The target is a DUF3019 domain-containing protein from Vibrio.

Target sequence: MKHKLFIALGLSLFGTAAMAQSLPPASIQSLGCDQATNRCSLTLNLEQVGPAECTANQITWESDSEQGKLAVALLSSAMMTNHQVEIELSNACYNALPELASFNVLARKSVK

Starting nanobody binder, numbered sequentially like the target: EVQLVESGGGLVQPGGSLRLSCTTSTSLSSLLLVGWYRQAPGKQRELVASIVLESITIYADSMKGRFTISRDNARNTVFLEMNNLTTEDTAVYYCNALRLSSSGQIVFYWGQGTQVTVSS

This is the structural model for those sequences.
């Protein structure tokens, strides 16, 4: 039987943001934070992501908010234990980097 | 540095129950995440349960309904209650914690692990 660990973070974003971009399941290659800007970023095993205005190899988010800290905790744990993630990007850009809107951490496949 | 010490593992028959404890050397409120992982022989380490931001509980699907994570802030202790155990629950269970420092460092801490063996 295949088990999927579906950690649904109920990030409710009100308002009609421009079209969000859903990325395919991917592995996190790096994740880091910068105290000077209160921002974190990660890279996936995908080359370029994001809207035309900020297509890059990194995805960023604010680290000071409750949601940002939750993202650090869950995404860092996923990277450390080799879980794949599904990332959804907003249309927002920060310093030419696409912004994180939401994510799911996927269970690793278990064999039957 | 944060030290994590597990206890409560052991041998139990199928259908039995165990309660694991993890005592931390620092206040639980200073940790972004505390939780339990397990590793069976020949398998990768997997999430069992975690508490994030002091109150958000997350369980792996296969443990939901059988396992309960909780914490006692006064004792700096995290618990895992495991019920209706099967042989597939046999593993070393590790307590872990995540700290995000004010400098932006992401630091994970792991205990030594406690063996849980479910066998008739």
């Amino acid at each position: 039987m295949k088990h999927k660990l579906f950690i649904a973070l109920g990030l409710s974003l009100f308002g009609t943001a421009a079209m969000a971009q859903s990325l395919p399941p991917a592995s996190i290659q790096s994740l880091g934070c910068d105290q000077a800007t209160n921002r974190c970023s990660l890279t996936l095993n995908l080359e370029q992501v994001g809207p035309a205005e900020c297509t890059a190899n990194q995805i960023t988010w604010e680290s000071d908010s409750e949601q940002g800290k939750l993202a650090v905790a869950l995404l860092s744990s996923a990277m450390m234990t080799n879980h794949q993630v599904e990332i959804e990007l907003s249309n927002a850009c920060y310093n030419a980097l696409p912004e994180l809107a939401s994510f799911n951490v996927l269970a690793r496949k278990s064999v039957k | 540095e944060v030290q994590l010490v597990e206890s409560g593992g052991g041998l139990v028959q199928p259908g039995g129950s165990l309660r694991l404890s993890c005592t931390t050397s620092t206040s639980l409120s200073s940790l972004l995440l505390v939780g339990w992982y397990r590793q069976a022989p020949g398998k990768q380490r997997e999430l069992v349960a975690s508490i994030v931001l002091e109150s958000i509980t997350i369980y792996a699907d296969s443990m939901k309904g059988r396992f309960t994570i909780s914490r006692d802030n006064a004792r700096n202790t995290v618990f895992l209650e495991m019920n209706n155990l099967t042989t597939e629950d046999t593993a070393v269970y590790y307590c872990n914690a995540l700290r995000l420092s004010s400098s932006g460092q992401i630091v994970f801490y792991w205990g030594q692990g406690t063996q849980v063996t479910v066998s008739s």

All structures and binding outcomes here are predictions from modelled interfaces, not measurements.

## Step 1: I106E

Problem: Binder Ile106, in CDR3, rests against target Leu31 and Val72. Does I106E weaken the predicted interaction?

Solution: Yes, it weakens it, and the model cannot place the variant reliably. A charged carboxylate probably suits these hydrophobic neighbours poorly. The starting design remains the reference, the best so far.

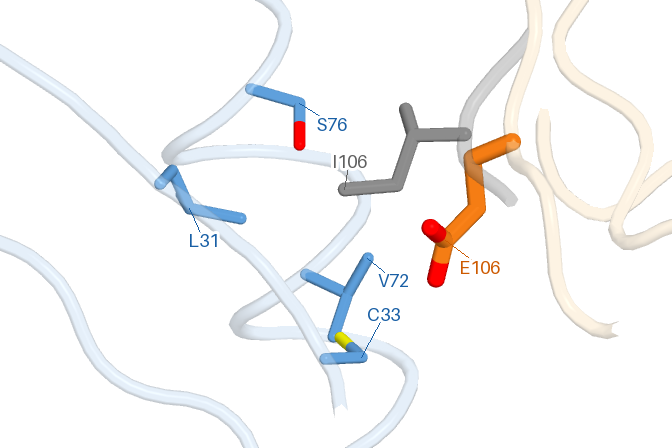
I106E laid onto the reference pose by target Leu31, Cys33, Val72 and Ser76, with the old side chain gray, the new orange and target residues blue. Here and below, any dashes link polar atoms that lie close in one sampled model; the text counts only contacts that most of the models share.

## Step 2: S55R+T57I+G104K+V107I

Problem: Binder Ser55 and Thr57 (CDR2) and Val107 (CDR3) make no lasting contact, while Gly104 (CDR3) grazes target Cys33. Is predicted binding stronger or weaker with S55R+T57I+G104K+V107I?

Solution: Much stronger, and this becomes the reference. Arg55 forms a salt bridge with target Glu66. Lys104 forms one with target Asp64 and lies along Cys33, Asp34 and Gln35. Neither new isoleucine engages. Charge pairing is the likely benefit, though this step cannot divide the credit.

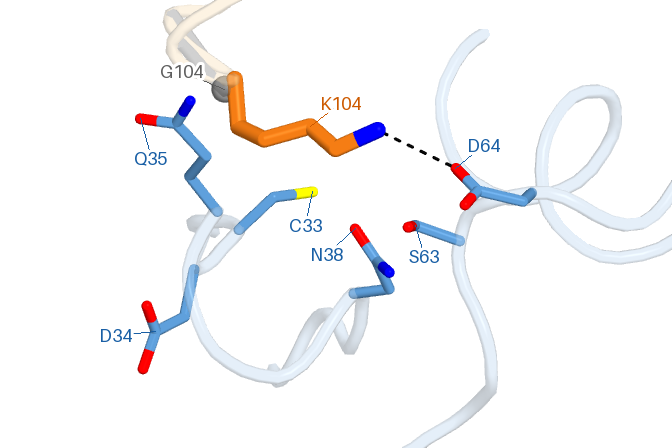
G104K beside target Cys33, Asp34, Gln35 and Asp64.

## Step 3: N96T

Problem: Binder Asn96, in CDR3, brushes target Met80. What is the expected outcome of N96T?

Solution: Probably improved binding, so the change is kept. Thr96 has no steady contact, but binder Tyr37 and Gln44 gain hydrogen bonds to target Ser77 and Asn82 respectively, and binder Glu46 pairs with target Arg108. Threonine may help the framework settle against the target.

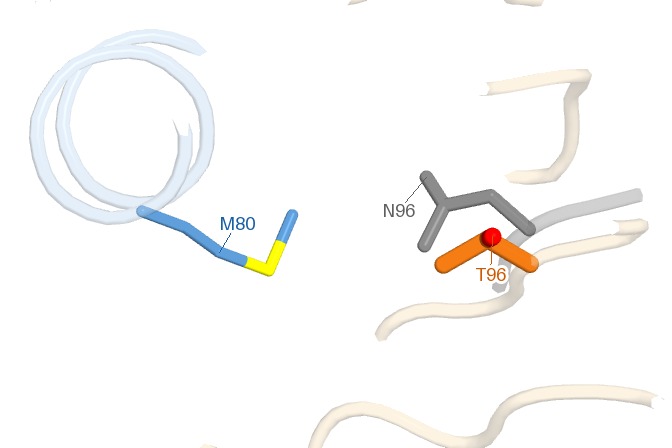
N96T near target Met80.

## Step 4: V52I+S101T+K104G+F108N

Problem: Binder Val52 (CDR2) skims target Leu70, Ala73 and Leu74, and Ser101 (CDR3) is unengaged. Lys104 bridges to target Asp64, while Phe108 (CDR3) covers target Ser76 and Met80. Is V52I+S101T+K104G+F108N worth pursuing?

Solution: No, it is predicted to bind far worse, with no dependable placement. Removing both a salt bridge and a hydrophobic ring could explain this. The reference stands.

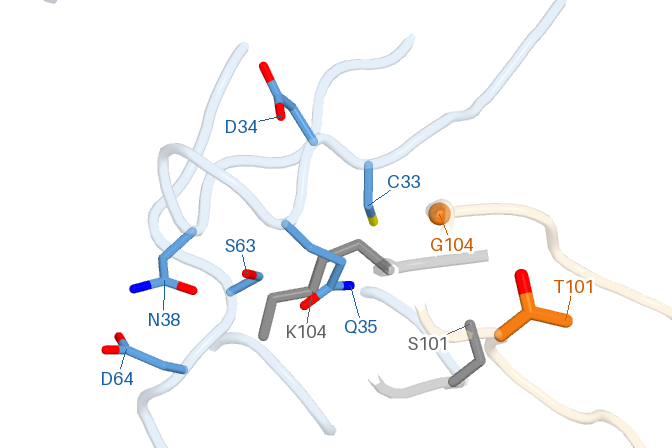
K104G and S101T, with target Cys33, Asp34, Gln35 and Asp64.

## Step 5: F108L

Problem: Binder Phe108 sits on the target helix at Ser76 and Met80. Would F108L make the binder better?

Solution: Probably not; it looks far worse and is dropped. The model finds no convincing arrangement, so contacts cannot explain why another hydrophobic residue fares so poorly.

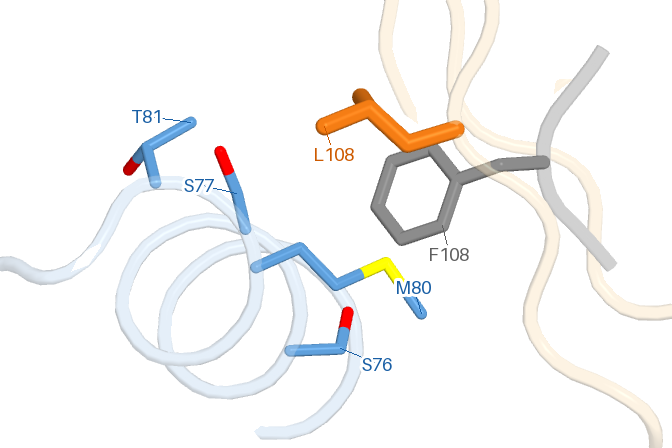
F108L beside target Ser76, Ser77, Met80 and Thr81.

## Step 6: V52I+R55I+I106V+F108Y

Problem: Binder Val52 lightly meets the target helix, Arg55 pairs with target Glu66, Ile106 contacts target Cys33 and Val72, and Phe108 covers target Met80. Is V52I+R55I+I106V+F108Y a good or bad idea?

Solution: Bad; predicted binding drops sharply and the pose is uncertain. Isoleucine cannot keep the salt bridge and valine offers less packing surface, but no change is isolated. None is kept.

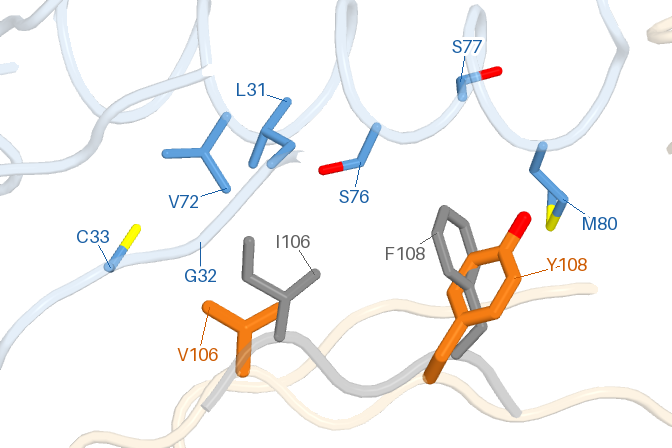
I106V and F108Y laid onto the reference pose by target Cys33, Val72, Ser76 and Met80.

## Step 7: L31F

Problem: Binder Leu31, in CDR1, has no regular partner on the target. Does L31F weaken the modelled interaction?

Solution: No, it tightens, and Phe31 joins the reference. The ring makes no steady contact either, leaving the gain unexplained.

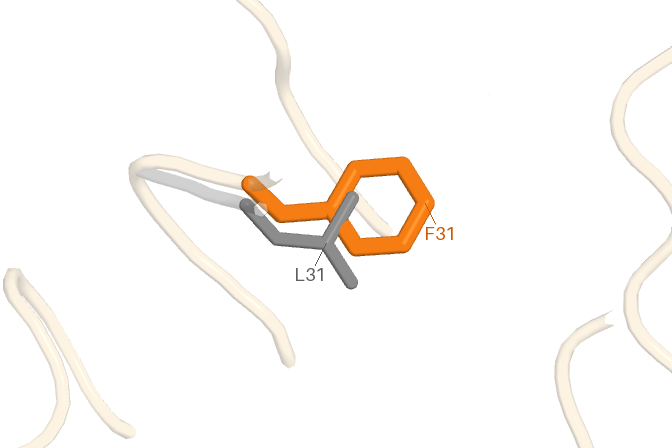
L31F, with no target residue close enough to draw.

## Step 8: L33I+L53P+L100I+S102R

Problem: Binder Leu33 (CDR1) brushes target Ala73 and Ser77, and Leu53 (CDR2) leans on target Leu70. In CDR3, Leu100 meets target Cys33 and Ser102 grazes target Gln35. Is L33I+L53P+L100I+S102R predicted to bind more strongly or more weakly?

Solution: Far more weakly, without a trustworthy pose, so the reference holds. Proline may distort CDR2, though any of the changes could contribute.

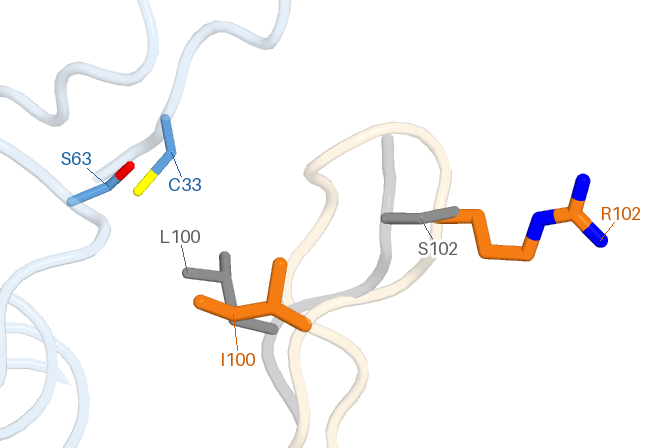
L100I and S102R laid onto the reference pose by target Cys33 and Ser63.

## Step 9: F108V

Problem: Binder Phe108 still spans target Ser76 and Met80. What is the expected outcome of F108V?

Solution: Probably unchanged binding, and the reference keeps phenylalanine. Val108 retains contact with target Met80 but not Ser76. A ring seems dispensable, yet neither size nor hydrophobicity explains why valine is tolerated and leucine is not.

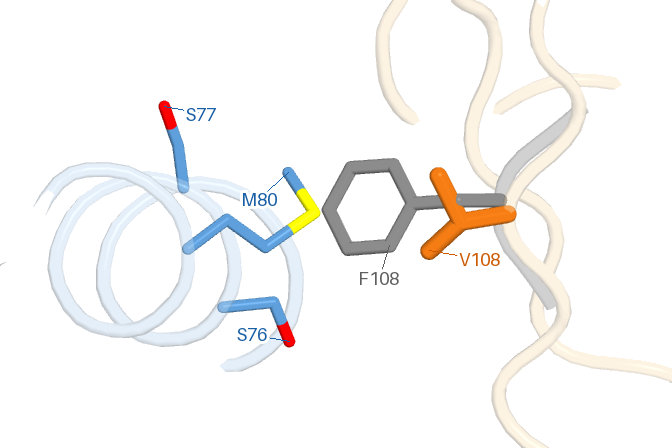
F108V beside target Ser76, Ser77 and Met80.

## Step 10: R99E+S101T

Problem: Binder Arg99 and Ser101, in CDR3, lack persistent target contacts. Is R99E+S101T worth pursuing?

Solution: Yes, it is predicted to bind better, and both changes carry forward. Neither new residue engages the target. Altered loop shape or overall charge might matter, but the contacts give no answer.

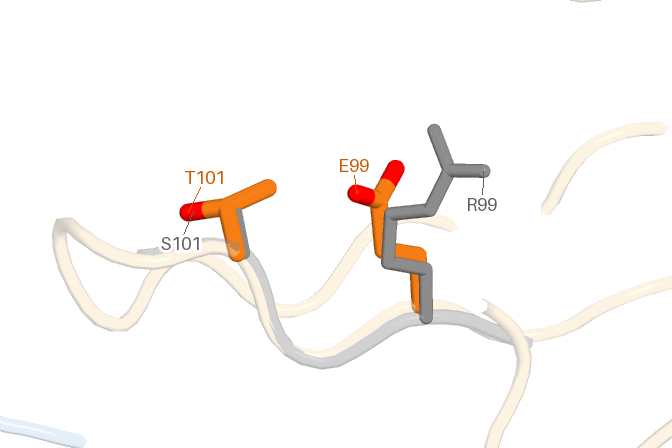
R99E and S101T, with no target residue within drawing range.

## Step 11: L32M+L33R+I56Y+L98F

Problem: Binder Leu32 (CDR1) lies against target Lys69 and Val72. Binder Leu33, Ile56 (CDR2) and Leu98 (CDR3) skim the same helix between Leu70 and Ser77. Would L32M+L33R+I56Y+L98F improve the binder?

Solution: Probably not; it looks much worse and cannot be positioned with confidence. Longer or bulkier side chains may crowd the helix. The reference stays.

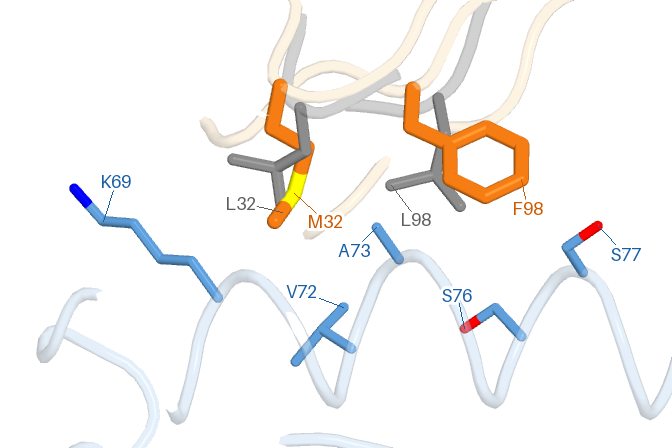
L32M and L98F laid onto the reference pose by target Lys69, Val72, Ala73 and Ser76.

## Step 12: L53F+I58D+S102G+S103N

Problem: In CDR2, binder Leu53 contacts target Leu70 and Ile58 contacts target Leu74. In CDR3, Ser102 and Ser103 brush target Gln35. Is L53F+I58D+S102G+S103N a good or bad idea?

Solution: Bad; computed affinity falls steeply, and the set is discarded. Phe53 reaches target Lys69 as well as Leu70, and Asn103 still brushes Gln35, but Asp58 and Gly102 disengage. Losing the hydrophobic contact with target Leu74 is a plausible, unproven cause.

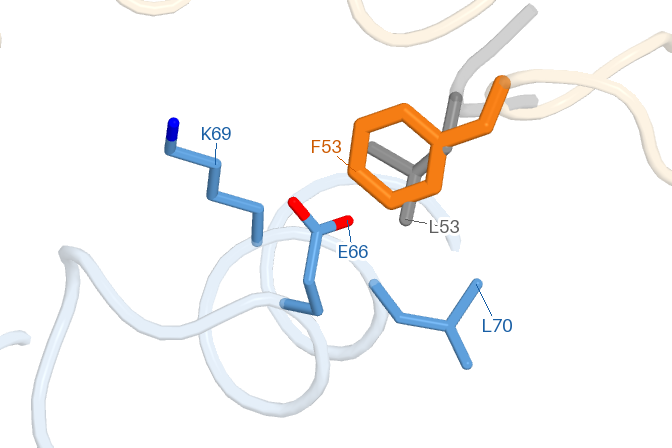
L53F beside target Glu66, Lys69 and Leu70.

## Step 13: L32E+K104Y

Problem: Binder Leu32 contacts target Lys69 and Val72. Binder Lys104 lines target Cys33, Asp34, Gln35 and Asn38 and pairs with Asp64. Does L32E+K104Y weaken the predicted interaction?

Solution: Yes, greatly, so the reference stands. Glu32 only grazes target Ala73. Tyr104 keeps the packing but trades the salt bridge for hydrogen bonds to target Asn38 and Asp64. Binder Arg45, Val52 and Leu53 gain contacts with target Met80, Leu70 and Glu66 respectively, which apparently cannot offset the lost charge, the lost leucine or both.

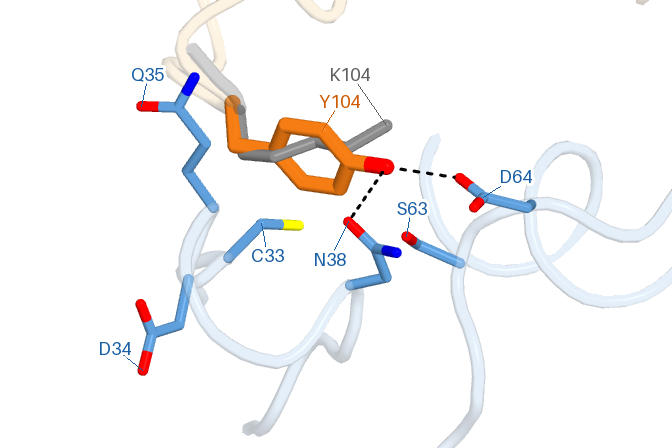
K104Y among target Cys33, Asp34, Gln35, Asn38 and Asp64.

## Step 14: K104G

Problem: Binder Lys104 stretches along target Cys33, Asp34, Gln35 and Asn38, with its charge at Asp64. Is predicted binding stronger or weaker with K104G alone?

Solution: Much weaker, so lysine stays. Gly104 only skims target Cys33 and Gln35, and binder Ile58 loses target Leu74. This isolates the value of Lys104, which probably comes from both its long chain and its charge.

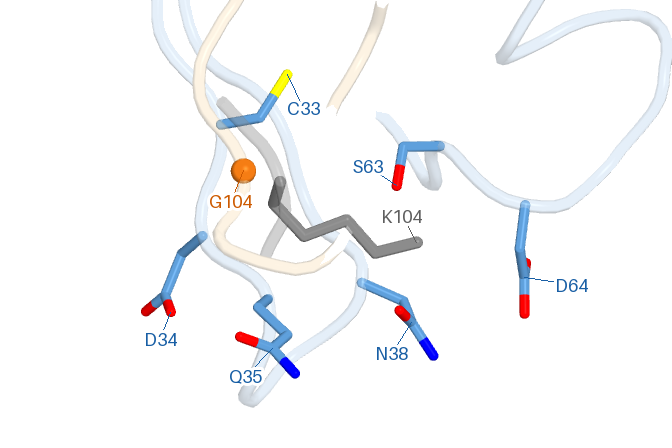
K104G beside target Cys33, Gln35, Asn38 and Asp64.

## Step 15: S102N

Problem: Binder Ser102 makes glancing contact with target Gln35. What is the expected outcome of S102N?

Solution: Probably unchanged binding, and serine is retained. Asn102 touches target Gln35 just as lightly, suggesting that either small polar residue suits this edge.

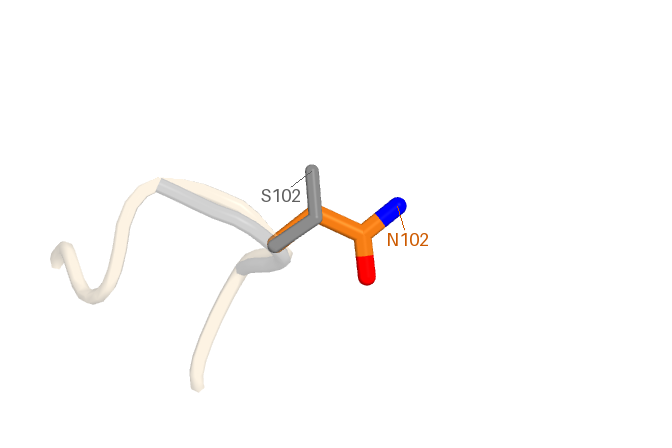
S102N, with no target residue near enough to draw.

## Step 16: F31L+K104G

Problem: Binder Phe31 has no steady target contact, while Lys104 bridges to target Asp64. Is F31L+K104G worth pursuing?

Solution: No, it is predicted to bind far worse and is set aside. Binder Leu31 is unengaged and Gly104 merely brushes target Cys33 and Gln35, although binder Val52 and Leu53 pick up target Leu70 and Glu66 respectively. K104G alone already causes a large drop, so the share due to F31L is unclear.

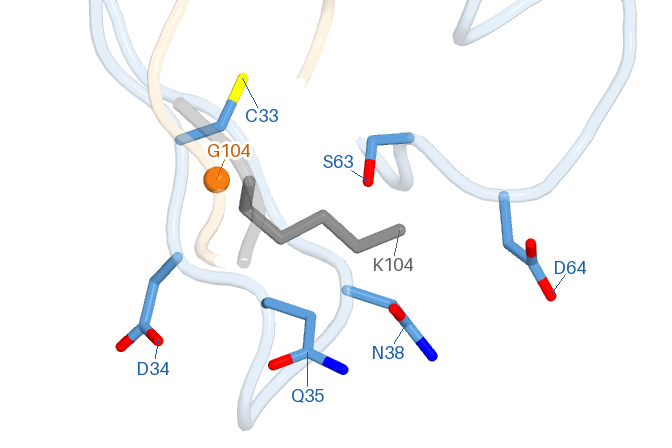
K104G from the double change, near target Cys33, Gln35 and Asp64.

## What the predictions favor

The best design is the reference from step 10, carrying L31F+S55R+T57I+N96T+R99E+S101T+G104K+V107I. It is predicted to bind far better than the start, with a confidently modelled interface.

Final sequence: EVQLVESGGGLVQPGGSLRLSCTTSTSLSSFLLVGWYRQAPGKQRELVASIVLERIIIYADSMKGRFTISRDNARNTVFLEMNNLTTEDTAVYYCTALELTSSKQIIFYWGQGTQVTVSS

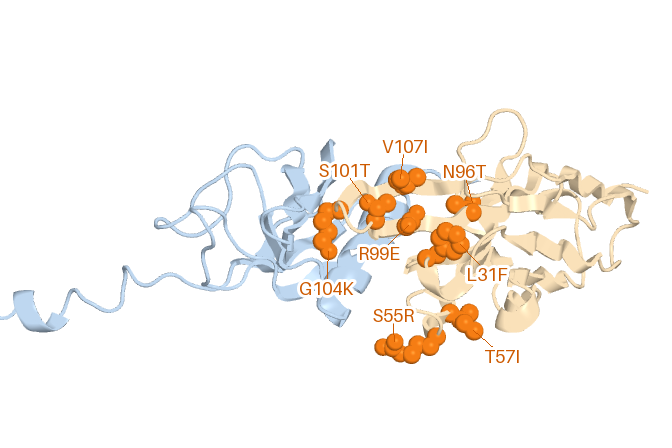
The final complex, with the target pale blue, the binder pale orange and side chains that differ from the start as orange spheres.

The predictions favor positive charges facing the target's acidic residues: binder Lys104 at Asp64, the best-supported case, and Arg55 at Glu66. Along the target helix they favor hydrophobic side chains, with binder Leu32 and Ile106 on Val72, Leu53 on Leu70, Ile58 on Leu74, and Trp110 and either Phe108 or Val108 on Met80. Binder Leu100 covers target Cys33.

The framework adds polar links, from Tyr37 to target Ser77, Gln44 to target Asn82, and Gln44, Glu46 and the Arg45 backbone to target Arg108. Binder Thr96, Phe31 and the Glu99/Thr101 pair are favored without steady contacts of their own.

The predictions argue against glycine at binder position 104, glutamate at 106 and leucine at 108. Acidic residues at binder positions 32 and 58, proline at 53 and extra bulk against the helix also look risky, though these appear only alongside other changes.